# Antibody contacts on DNA polymerase III subunit chi

The target is the chi subunit of DNA polymerase III from a gammaproteobacterium. Its site spans a helix rich in arginine, neighbouring strands and loops, and the C-terminal tail.

Target sequence: MTQIDFYILQAGAGQSRMDFAIRLTEKLYRDGRRVHLHAGDSAMLNALDSGLWQNRDISFIPHEIADAPLTDCPVTLGTGAFTGAEEVLVNLAENVPEFFSRMERVVEIIDTAAPDVAAGRDRYRYYRDRGYPLKNHSIPSSKPS

Starting antibody Fv: VH: EVQLLESGGGLVQPGGSLRLSCAASGFTFSSYDMSWVRQAPGKGLEWVSAIERDGGTTYYADSVKGRFTISRDNSKNTLYLQMNSLRAEDTAVYYCAKDNGGLDYWGQGTLVTVSS VL: DIQMTQSPSSLSASVGDRVTITCRASQSILWGLNWYQQKPGKAPKLLIYAADDLYSGVPSRFSGSGSGTDFTLTISSLQPEDFATYYCQQNVDSSSWTFGQGTKVEIK

Modelled complex:
């Protein structure tokens, strides 16, 4: 059953939902995981695409804009439907995408200082009303590893 | 019906060890994170430790980190808490609990008394 | 750790009274607050999750409200079986869940 992870960015954390999504994707990629990033619109898609190609030492993350899993590229981006399944969905859209239940894990990101908190609560209730396992993560965590 | 049964509590001297078990039934154990919560006599609830459904990630309260180890055996539907280097302040009733966004099912608890 | 402070620590009330218990978090936990009821010698029971969602089988006289840092549990008309200790709990910081210190509701 798909697991839902809510990452809650505390005030003063110093990073946007976009920045956190890119950093998390880098970590998942280095861990050998397959990731699909679901953007809310083409402006967000373009920003994600650019952020994943950032010219920093370890910040180049090979990726493709695609609506289905790719054999030779473990990181994909899209704004619409996605056919098939992946290990991790990172949802940056306002609504829960219909294909989320084919994933092993869904990542939701809430910035406590941003106006999108209400939409985030609606997505939380959507998952909870359907019985999906939910877990919250504070960023930063109160405990170093 | 969901049931959680703790066992392994008892009297132990400071510096001693105990291993608690929690037998689970009535739900798909491997689908849920699990927690240990304790309550000292006449005191409030204190979360102690948690483990993710696949056993891969564990969490500990600062008061027990390095002394307690949570584990699970999904083939036996059992949650464990290994308690080492026990102190008087570890004296409490220990509950195991099923996590589904809140601790929706709890065992009856097992008493651990650490006294010289 | 996110500190959870309940008020009051105890109260006396009569059957039929409206009872209000508050819980304050040291930082925003959005809606990540649960309420539990505990009777002497018994394990706690989940009453409310996500600040205001009533757990299955819990009587409708229980309700929760609030978000961010300030939360309230309300019992609209206290019943004899409601004399218990109530705890709030944050589930936002998965590395250190914390409970409030509890509020004991006693018969007057």
């Amino acid at each position: 059953m798909t697991q839902i992870d809510f990452y809650i960015l505390q005030a003063g954390a110093g990073q946007s939902r976009m920045d956190f999504a890119i950093r998390l994707t880098e970590k998942l990629y280095r861990d050998g995981r397959r990731v699909h990033l679901h953007a809310g619109d083409s402006a967000m898609l373009n920003a994600l695409d650019s952020g994943l190609w950032q010219n920093r030492d370890i910040s180049f993350i090979p990726h493709e804009i695609a609506d289905a899993p790719l054999t030779d590229c473990p990181v994909t981006l899209g704004t619409g439907a996605f056919t098939g399944a992946e290990e991790v969905l990172v949802n940056l859209a306002e609504n829960v995408p219909e294909f989320f239940s084919r994933m092993e894990r869904v990542v939701e990101i809430i910035d406590t200082a941003a106006p999108d908190v209400a939409a985030g609560r609606d997505r939380y209730r959507y998952y909870r009303d359907r019985g999906y396992p939910l877990k919250n993560h504070s960023i930063p965590s109160s405990k170093p590893s | 019906e969901v049931q959680l049964l703790e066992s392994g509590g008892g009297l132990v001297q400071p510096g001693g060890s105990l291993r608690l078990s929690c037998a689970a039934s009535g739900f798909t154990f491997s689908s849920y994170d699990m927690s240990w919560v304790r309550q000292a006599p006449g005191k409030g609830l204190e979360w102690v430790s948690a483990i993710e459904r696949d056993g891969g990630t564990t969490y500990y309260a600062d008061s027990v980190k390095g002394r307690f180890t949570i584990s699970r055996d999904n083939s036996k539907n059992t949650l464990y808490l290994q308690m080492n280097s026990l102190r008087a302040e570890d004296t409490a009733v220990y509950y195991c609990a099923k996590d589904n966004g809140g601790l929706d099912y709890w065992g009856q608890g097992t008493l651990v008394t650490v006294s010289s | 750790d996110i500190q959870m402070t309940q008020s009051p620590s105890s109260l006396s009330a009569s059957v039929g009274d409206r009872v209000t218990i508050t819980c304050r978090a040291s930082q925003s936990i959005l809606w990540g607050l649960n309420w539990y009821q505990q009777k002497p010698g018994k394990a706690p029971k989940l009453l409310i999750y996500a600040a205001d969602d009533l757990y299955s089988g819990v009587p409708s006289r229980f309700s929760g409200s609030g978000s961010g840092t300030d939360f309230t549990l309300t019992i609209s008309s206290l019943q004899p079986e409601d004399f218990a200790t109530y705890y709030c709990q944050q589930n936002v910081d998965s590395s250190s869940w914390t409970f409030g210190q509890g509020t004991k509701v006693e018969i007057k």

Every structure and binding effect here is inferred by computation, not observed in an experiment. Numbering runs sequentially along each chain. Each variant is built on and compared with the working design, the best so far.

## Loops facing the helix and strands

Does light-chain Gly32 to Phe hurt binding? No, it is predicted to help. This CDR-L1 glycine has no steady contact, whereas the ring packs against target Ile8, Tyr124 and Asn136, probably filling vacant space between helix and strands. Hydrogen bonds along CDR-L3 also rearrange. Phe32 joins the working design.

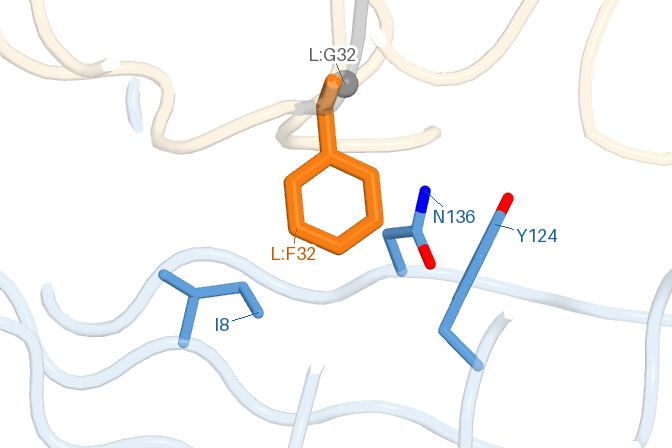
Light-chain Gly32 to Phe beside target Ile8, Tyr124 and Asn136, with the old side chain gray, the new one orange and target residues blue. Each close-up shows one of several predicted models, with close polar atoms joined by dashes; only those that persist from model to model count as bonds in the text.

Do heavy-chain Arg53 to Ser and light-chain Asp53 to Glu and Ser94 to Glu reduce affinity? No, predicted affinity seems steady. In CDR-H2, serine gives up arginine's hydrogen bond to target Gln3. In CDR-L2, Glu53 preserves the salt bridge to target Arg125, and in CDR-L3, Glu94 keeps the backbone pairing with target Asn136. None is carried forward.

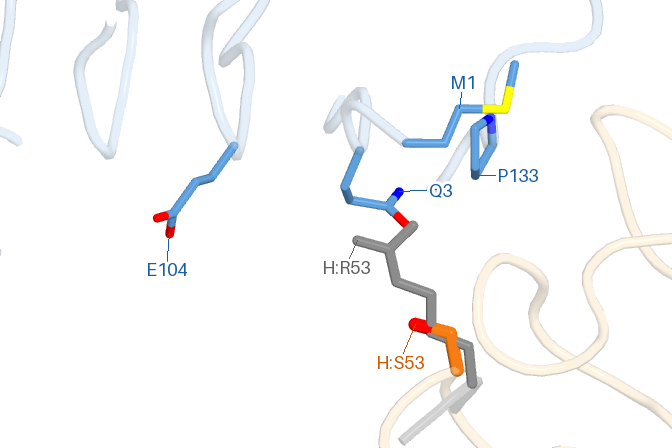
Heavy-chain Arg53 to Ser, with target Gln3 and Pro133.

How does binding shift with heavy-chain Glu52 to Ala and Arg53 to Leu, plus light-chain Trp31 to Ile? The prediction shifts sharply downward, with no reliable bound structure. The substitutions remove Glu52's salt bridge to target Lys135, Arg53's bond to target Gln3, and the broad Trp31 ring lying against the helix. Their separate costs are unknown.

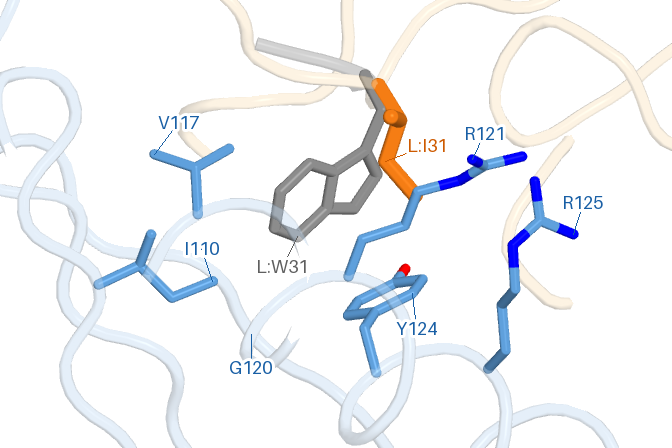
Light-chain Trp31 to Ile, with target Val117, Gly120, Arg121 and Tyr124.

## CDR-L3 along the strand and tail

If the binder carried light-chain Asn91 to Asp, would binding get stronger? No, it is expected to stay about the same. Both residues bond to target Asn136 through their backbone, which may be why the side chain matters little. Asn91 stays.

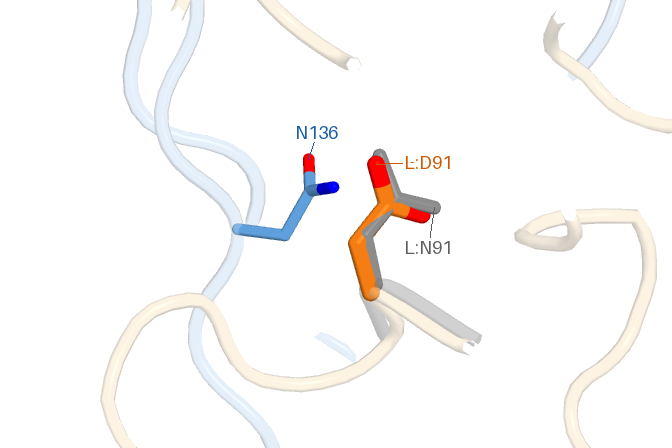
Light-chain Asn91 to Asp, with target Asn136.

Does the binder bind better with light-chain Asp93 to Phe? No, modelled binding is worse. Aspartate hydrogen-bonds to target Ser141 and Ser142. The ring rests against target Gln10 and Ser138 but cannot make those bonds, and other tail contacts disappear too. This polar stretch seems to favor a hydrogen-bonding partner.

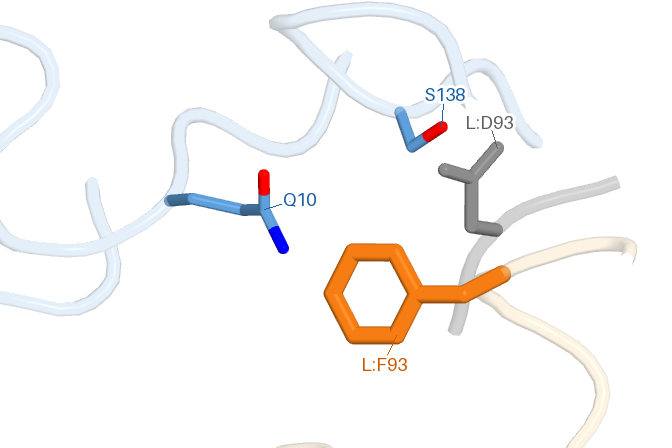
Light-chain Asp93 to Phe near target Gln10 and Ser138, with the old binder laid onto the new pose.

If we swap light-chain Ser95 to Gln, does the binder hold on differently? Not really, according to the prediction. Serine only grazes target Ser141 and Lys143, and glutamine finds no steady partner, so there is apparently little to lose. Ser95 remains.

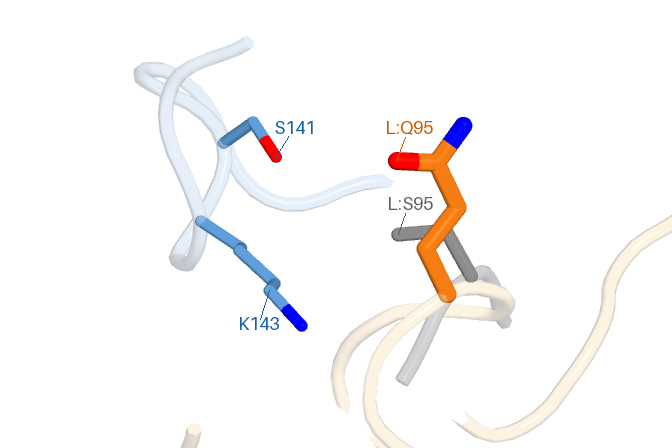
Light-chain Ser95 to Gln, with target Ser141 and Lys143.

## The helix arginines and the strand edge

Does light-chain Asp53 to Lys hurt binding? Yes, it is predicted to hurt badly. Aspartate forms a salt bridge with target Arg125, while lysine makes no lasting contact. Since glutamate kept that bridge in a tolerated variant, the likely problem is reversing the charge beside a positive helix.

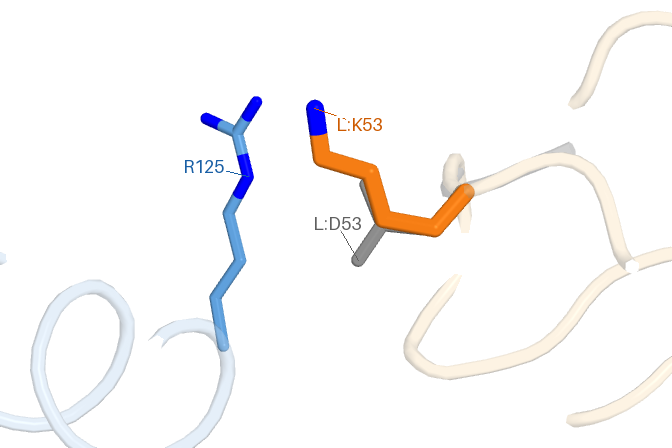
Light-chain Asp53 to Lys, with target Arg125.

Do heavy-chain Arg53 to Asn and light-chain Gln27 to Leu and Val92 to Met reduce affinity? No, computed affinity holds steady. Asn53 bonds to target Gln3 as arginine does, and also to Lys135. Leu27 loses a faint touch on target Gln10, and Met92 trades valine's packing on target Ile8 for glancing contacts. Gains and losses may cancel, and the working design is unchanged.

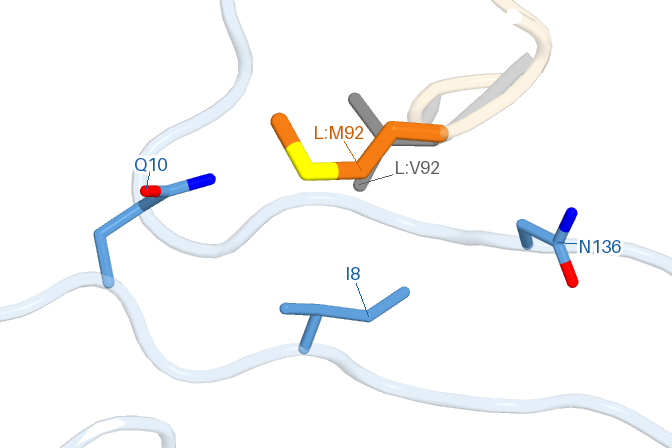
Light-chain Val92 to Met, with target Ile8, Gln10 and Asn136.

How does binding shift, if at all, with light-chain Ser94 to Thr? No real shift is predicted. Threonine keeps the hydroxyl, the hydrogen bonds to target Asn136 and the packing against Lys135. Its extra contact with Asn136 brings no evident benefit, so serine stays.

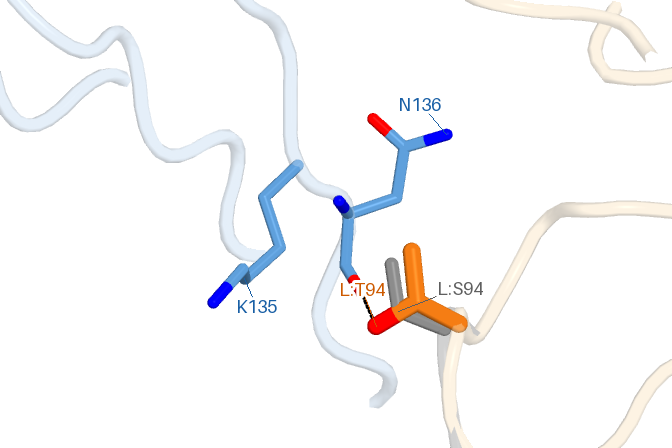
Light-chain Ser94 to Thr, with target Lys135 and Asn136.

## CDR-H3 and the light-chain loops

With heavy-chain Gly101 to Asn and Gly102 to Arg, plus light-chain Ser95 to Asp, would binding get stronger? Yes, it is predicted to strengthen. The CDR-H3 glycines offer almost no contact, whereas Asn101 bonds to the backbone of target Leu134. Asp95 turns a faint touch into a bond from its backbone to target Lys143. Arg102, however, sits near the like-charged target Arg128, and heavy-chain Arg53 lets go of target Gln3. No substitution can be credited alone, and all three enter the working design.

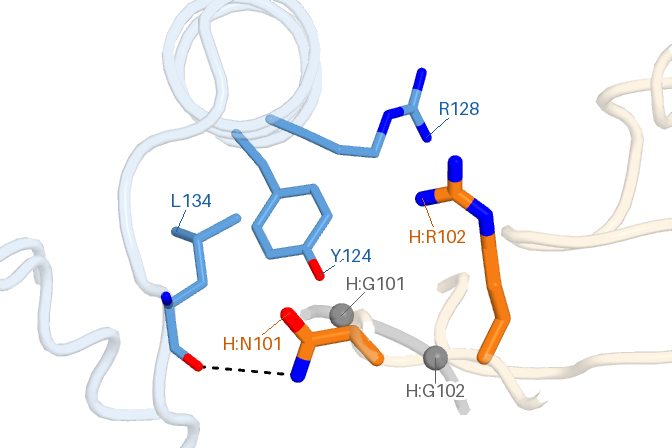
Heavy-chain Gly101 to Asn and Gly102 to Arg, with target Tyr124, Arg128 and Leu134.

Does the binder bind better with light-chain Leu30 to Val, Trp31 to Gln and Asp93 to Leu? No, the prediction is far worse and yields no trustworthy arrangement. Leu30 normally covers target Ile8, Ile110, Thr112 and Val117, Trp31 lies on the helix, and Asp93 bonds to target Ser142. Shrinking the hydrophobic pair while removing a polar anchor probably takes away too much.

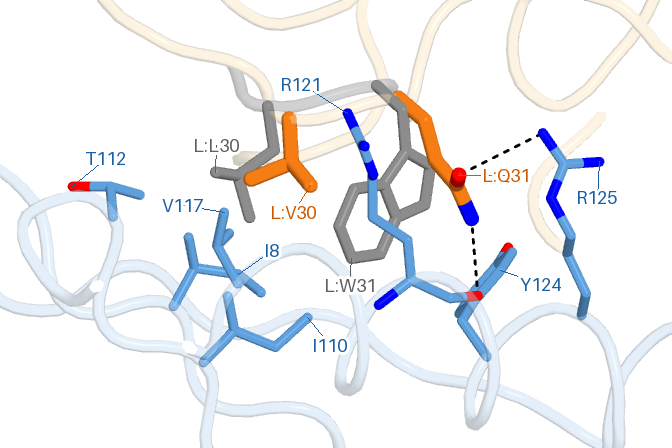
Light-chain Trp31 to Gln and Leu30 to Val, with target Ile8, Ile110, Val117, Arg121 and Tyr124.

If we swap light-chain Asp52 to Asn, does the grip change? Not appreciably in the model. This CDR-L2 aspartate forms salt bridges with target Arg121 and Arg125. Asparagine replaces them with a hydrogen bond to Arg121, which appears sufficient. Asp52 is retained.

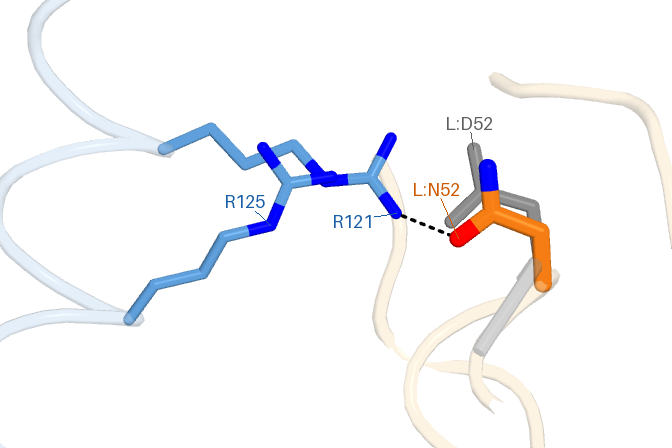
Light-chain Asp52 to Asn, with target Arg121 and Arg125.

Do light-chain Trp31 to Leu, Tyr49 to Gln and Ser94 to Tyr hurt binding? Yes, predicted binding weakens. Tryptophan spans target Val117, Gly120, Arg121 and Tyr124, but leucine reaches only Arg121. Gln49, in the framework, still leans on target Arg128, and Tyr94 keeps the backbone pairing with target Asn136 but loses serine's side-chain bond. Reduced helix coverage is a plausible cause, though it is not isolated.

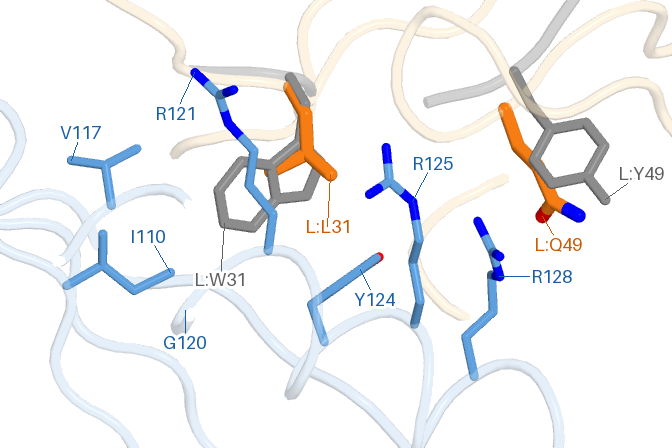
Light-chain Trp31 to Leu and Tyr49 to Gln, with target Val117, Gly120, Arg121, Tyr124 and Arg128.

Do light-chain Phe32 to Gln, Ser94 to Asn and Asp95 to Ser reduce affinity? Yes, computed affinity falls steeply. Gln32 bonds to target Asn136 but gives up the ring's packing on Ile8 and Tyr124. Asn94 still pairs with the target strand, and Ser95 bonds to target Ser141 instead of Lys143. Given the earlier gain from Phe32 alone, its loss probably contributes.

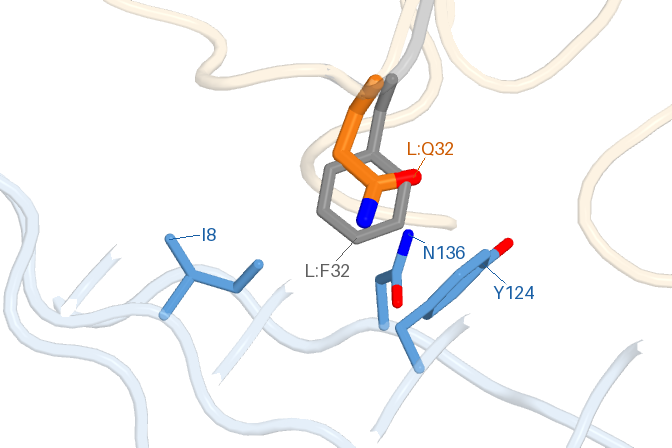
Light-chain Phe32 to Gln, with target Ile8, Tyr124 and Asn136.

## CDR-L2 and CDR-H2

How does binding shift with light-chain Asp52 to Ser? It is expected to stay level. Like asparagine, serine trades the salt bridges for a hydrogen bond to target Arg121, suggesting that a small polar group is enough. The working design keeps aspartate.

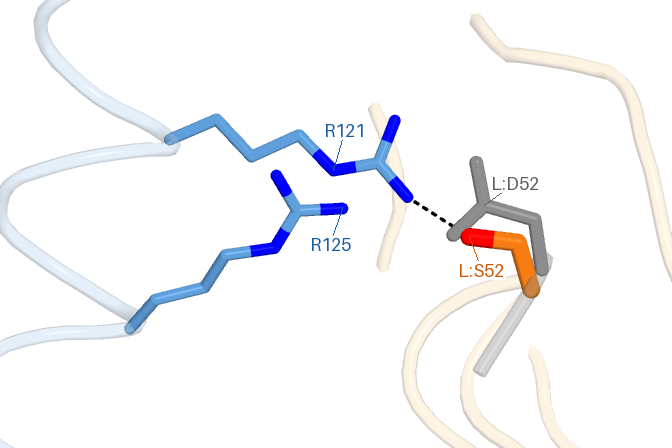
Light-chain Asp52 to Ser, with target Arg121 and Arg125.

If the binder carried heavy-chain Arg53 to Trp, would binding get stronger? Yes, a gain is predicted. Arginine by now rests only on target Pro133, and tryptophan has no steady contact, so local contacts do not explain the result. The effect may be indirect: along the tail, heavy-chain Tyr59 now meets target Lys143 and heavy-chain Lys65 bonds to target Ser145. Trp53 joins the working design.

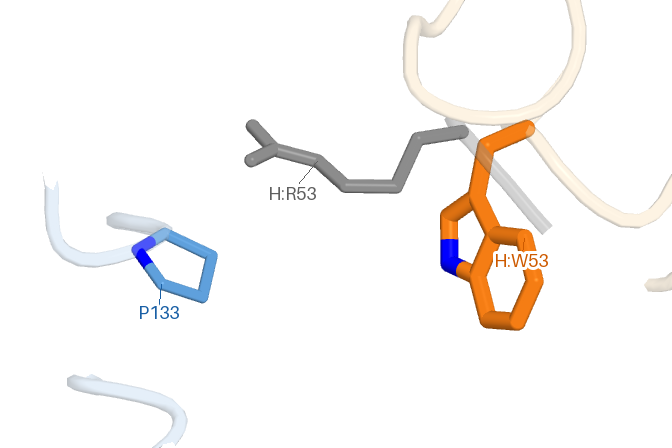
Heavy-chain Arg53 to Trp, with target Pro133.

Does the binder bind better with light-chain Asp52 to His? No, modelled binding is far worse. Histidine presses against target Arg121 without a salt bridge or hydrogen bond, and the new heavy-chain tail contacts vanish. Asparagine and serine were tolerated, so lost charge alone is an unlikely explanation. The bulkier ring may fit poorly and fail to bond.

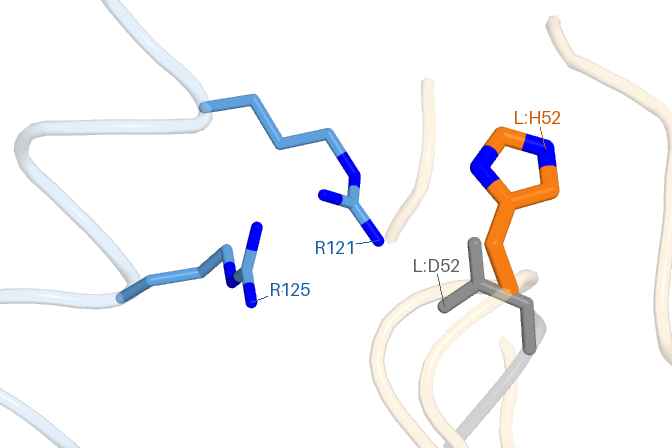
Light-chain Asp52 to His, with target Arg121 and Arg125.

## The whole interface

The best design overall carries light-chain Gly32 to Phe and Ser95 to Asp, with heavy-chain Arg53 to Trp, Gly101 to Asn and Gly102 to Arg. It is predicted to bind far better than the starting antibody, with a confidently modelled interface.

Final sequence: VH: EVQLLESGGGLVQPGGSLRLSCAASGFTFSSYDMSWVRQAPGKGLEWVSAIEWDGGTTYYADSVKGRFTISRDNSKNTLYLQMNSLRAEDTAVYYCAKDNNRLDYWGQGTLVTVSS VL: DIQMTQSPSSLSASVGDRVTITCRASQSILWFLNWYQQKPGKAPKLLIYAADDLYSGVPSRFSGSGSGTDFTLTISSLQPEDFATYYCQQNVDSDSWTFGQGTKVEIK

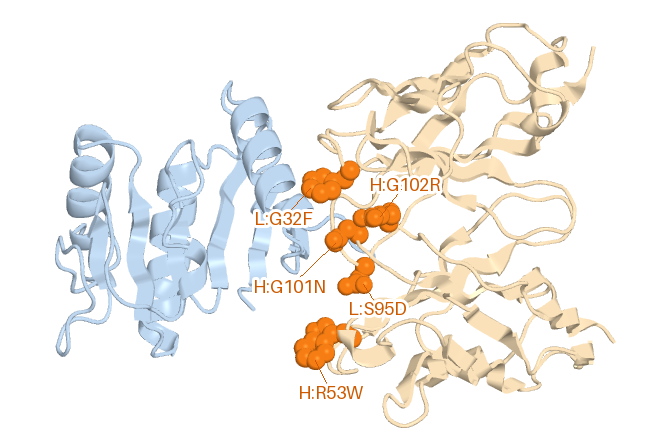
The final complex, with the target pale blue, the binder pale orange and side chains that differ from the start as orange spheres.

The predictions favor large hydrophobic side chains in CDR-L1. Light-chain Leu30, Trp31 and Phe32 cover target Ile8, Ile110 and the helix from Val117 to Tyr124. Phe32 has the most direct support, while every variant that replaces Trp31 fares worse, always alongside other substitutions.

Facing the helix arginines, they favor an acid at light-chain position 53 and a small acidic or polar residue at 52. Along the strand and tail, they favor Asp93 bonding to target Ser142 and backbone bonds from light-chain positions 91 and 94 to target Asn136, where the binder's side chains have some freedom. In the final model, heavy-chain Asp33 and Glu52 and light-chain Asp95 pair with target Lys135, though none is tested alone.

On the light chain, the predictions argue against shrinking the CDR-L1 side chains, and against histidine at 52, lysine at 53 or a bulky hydrophobic group at 93.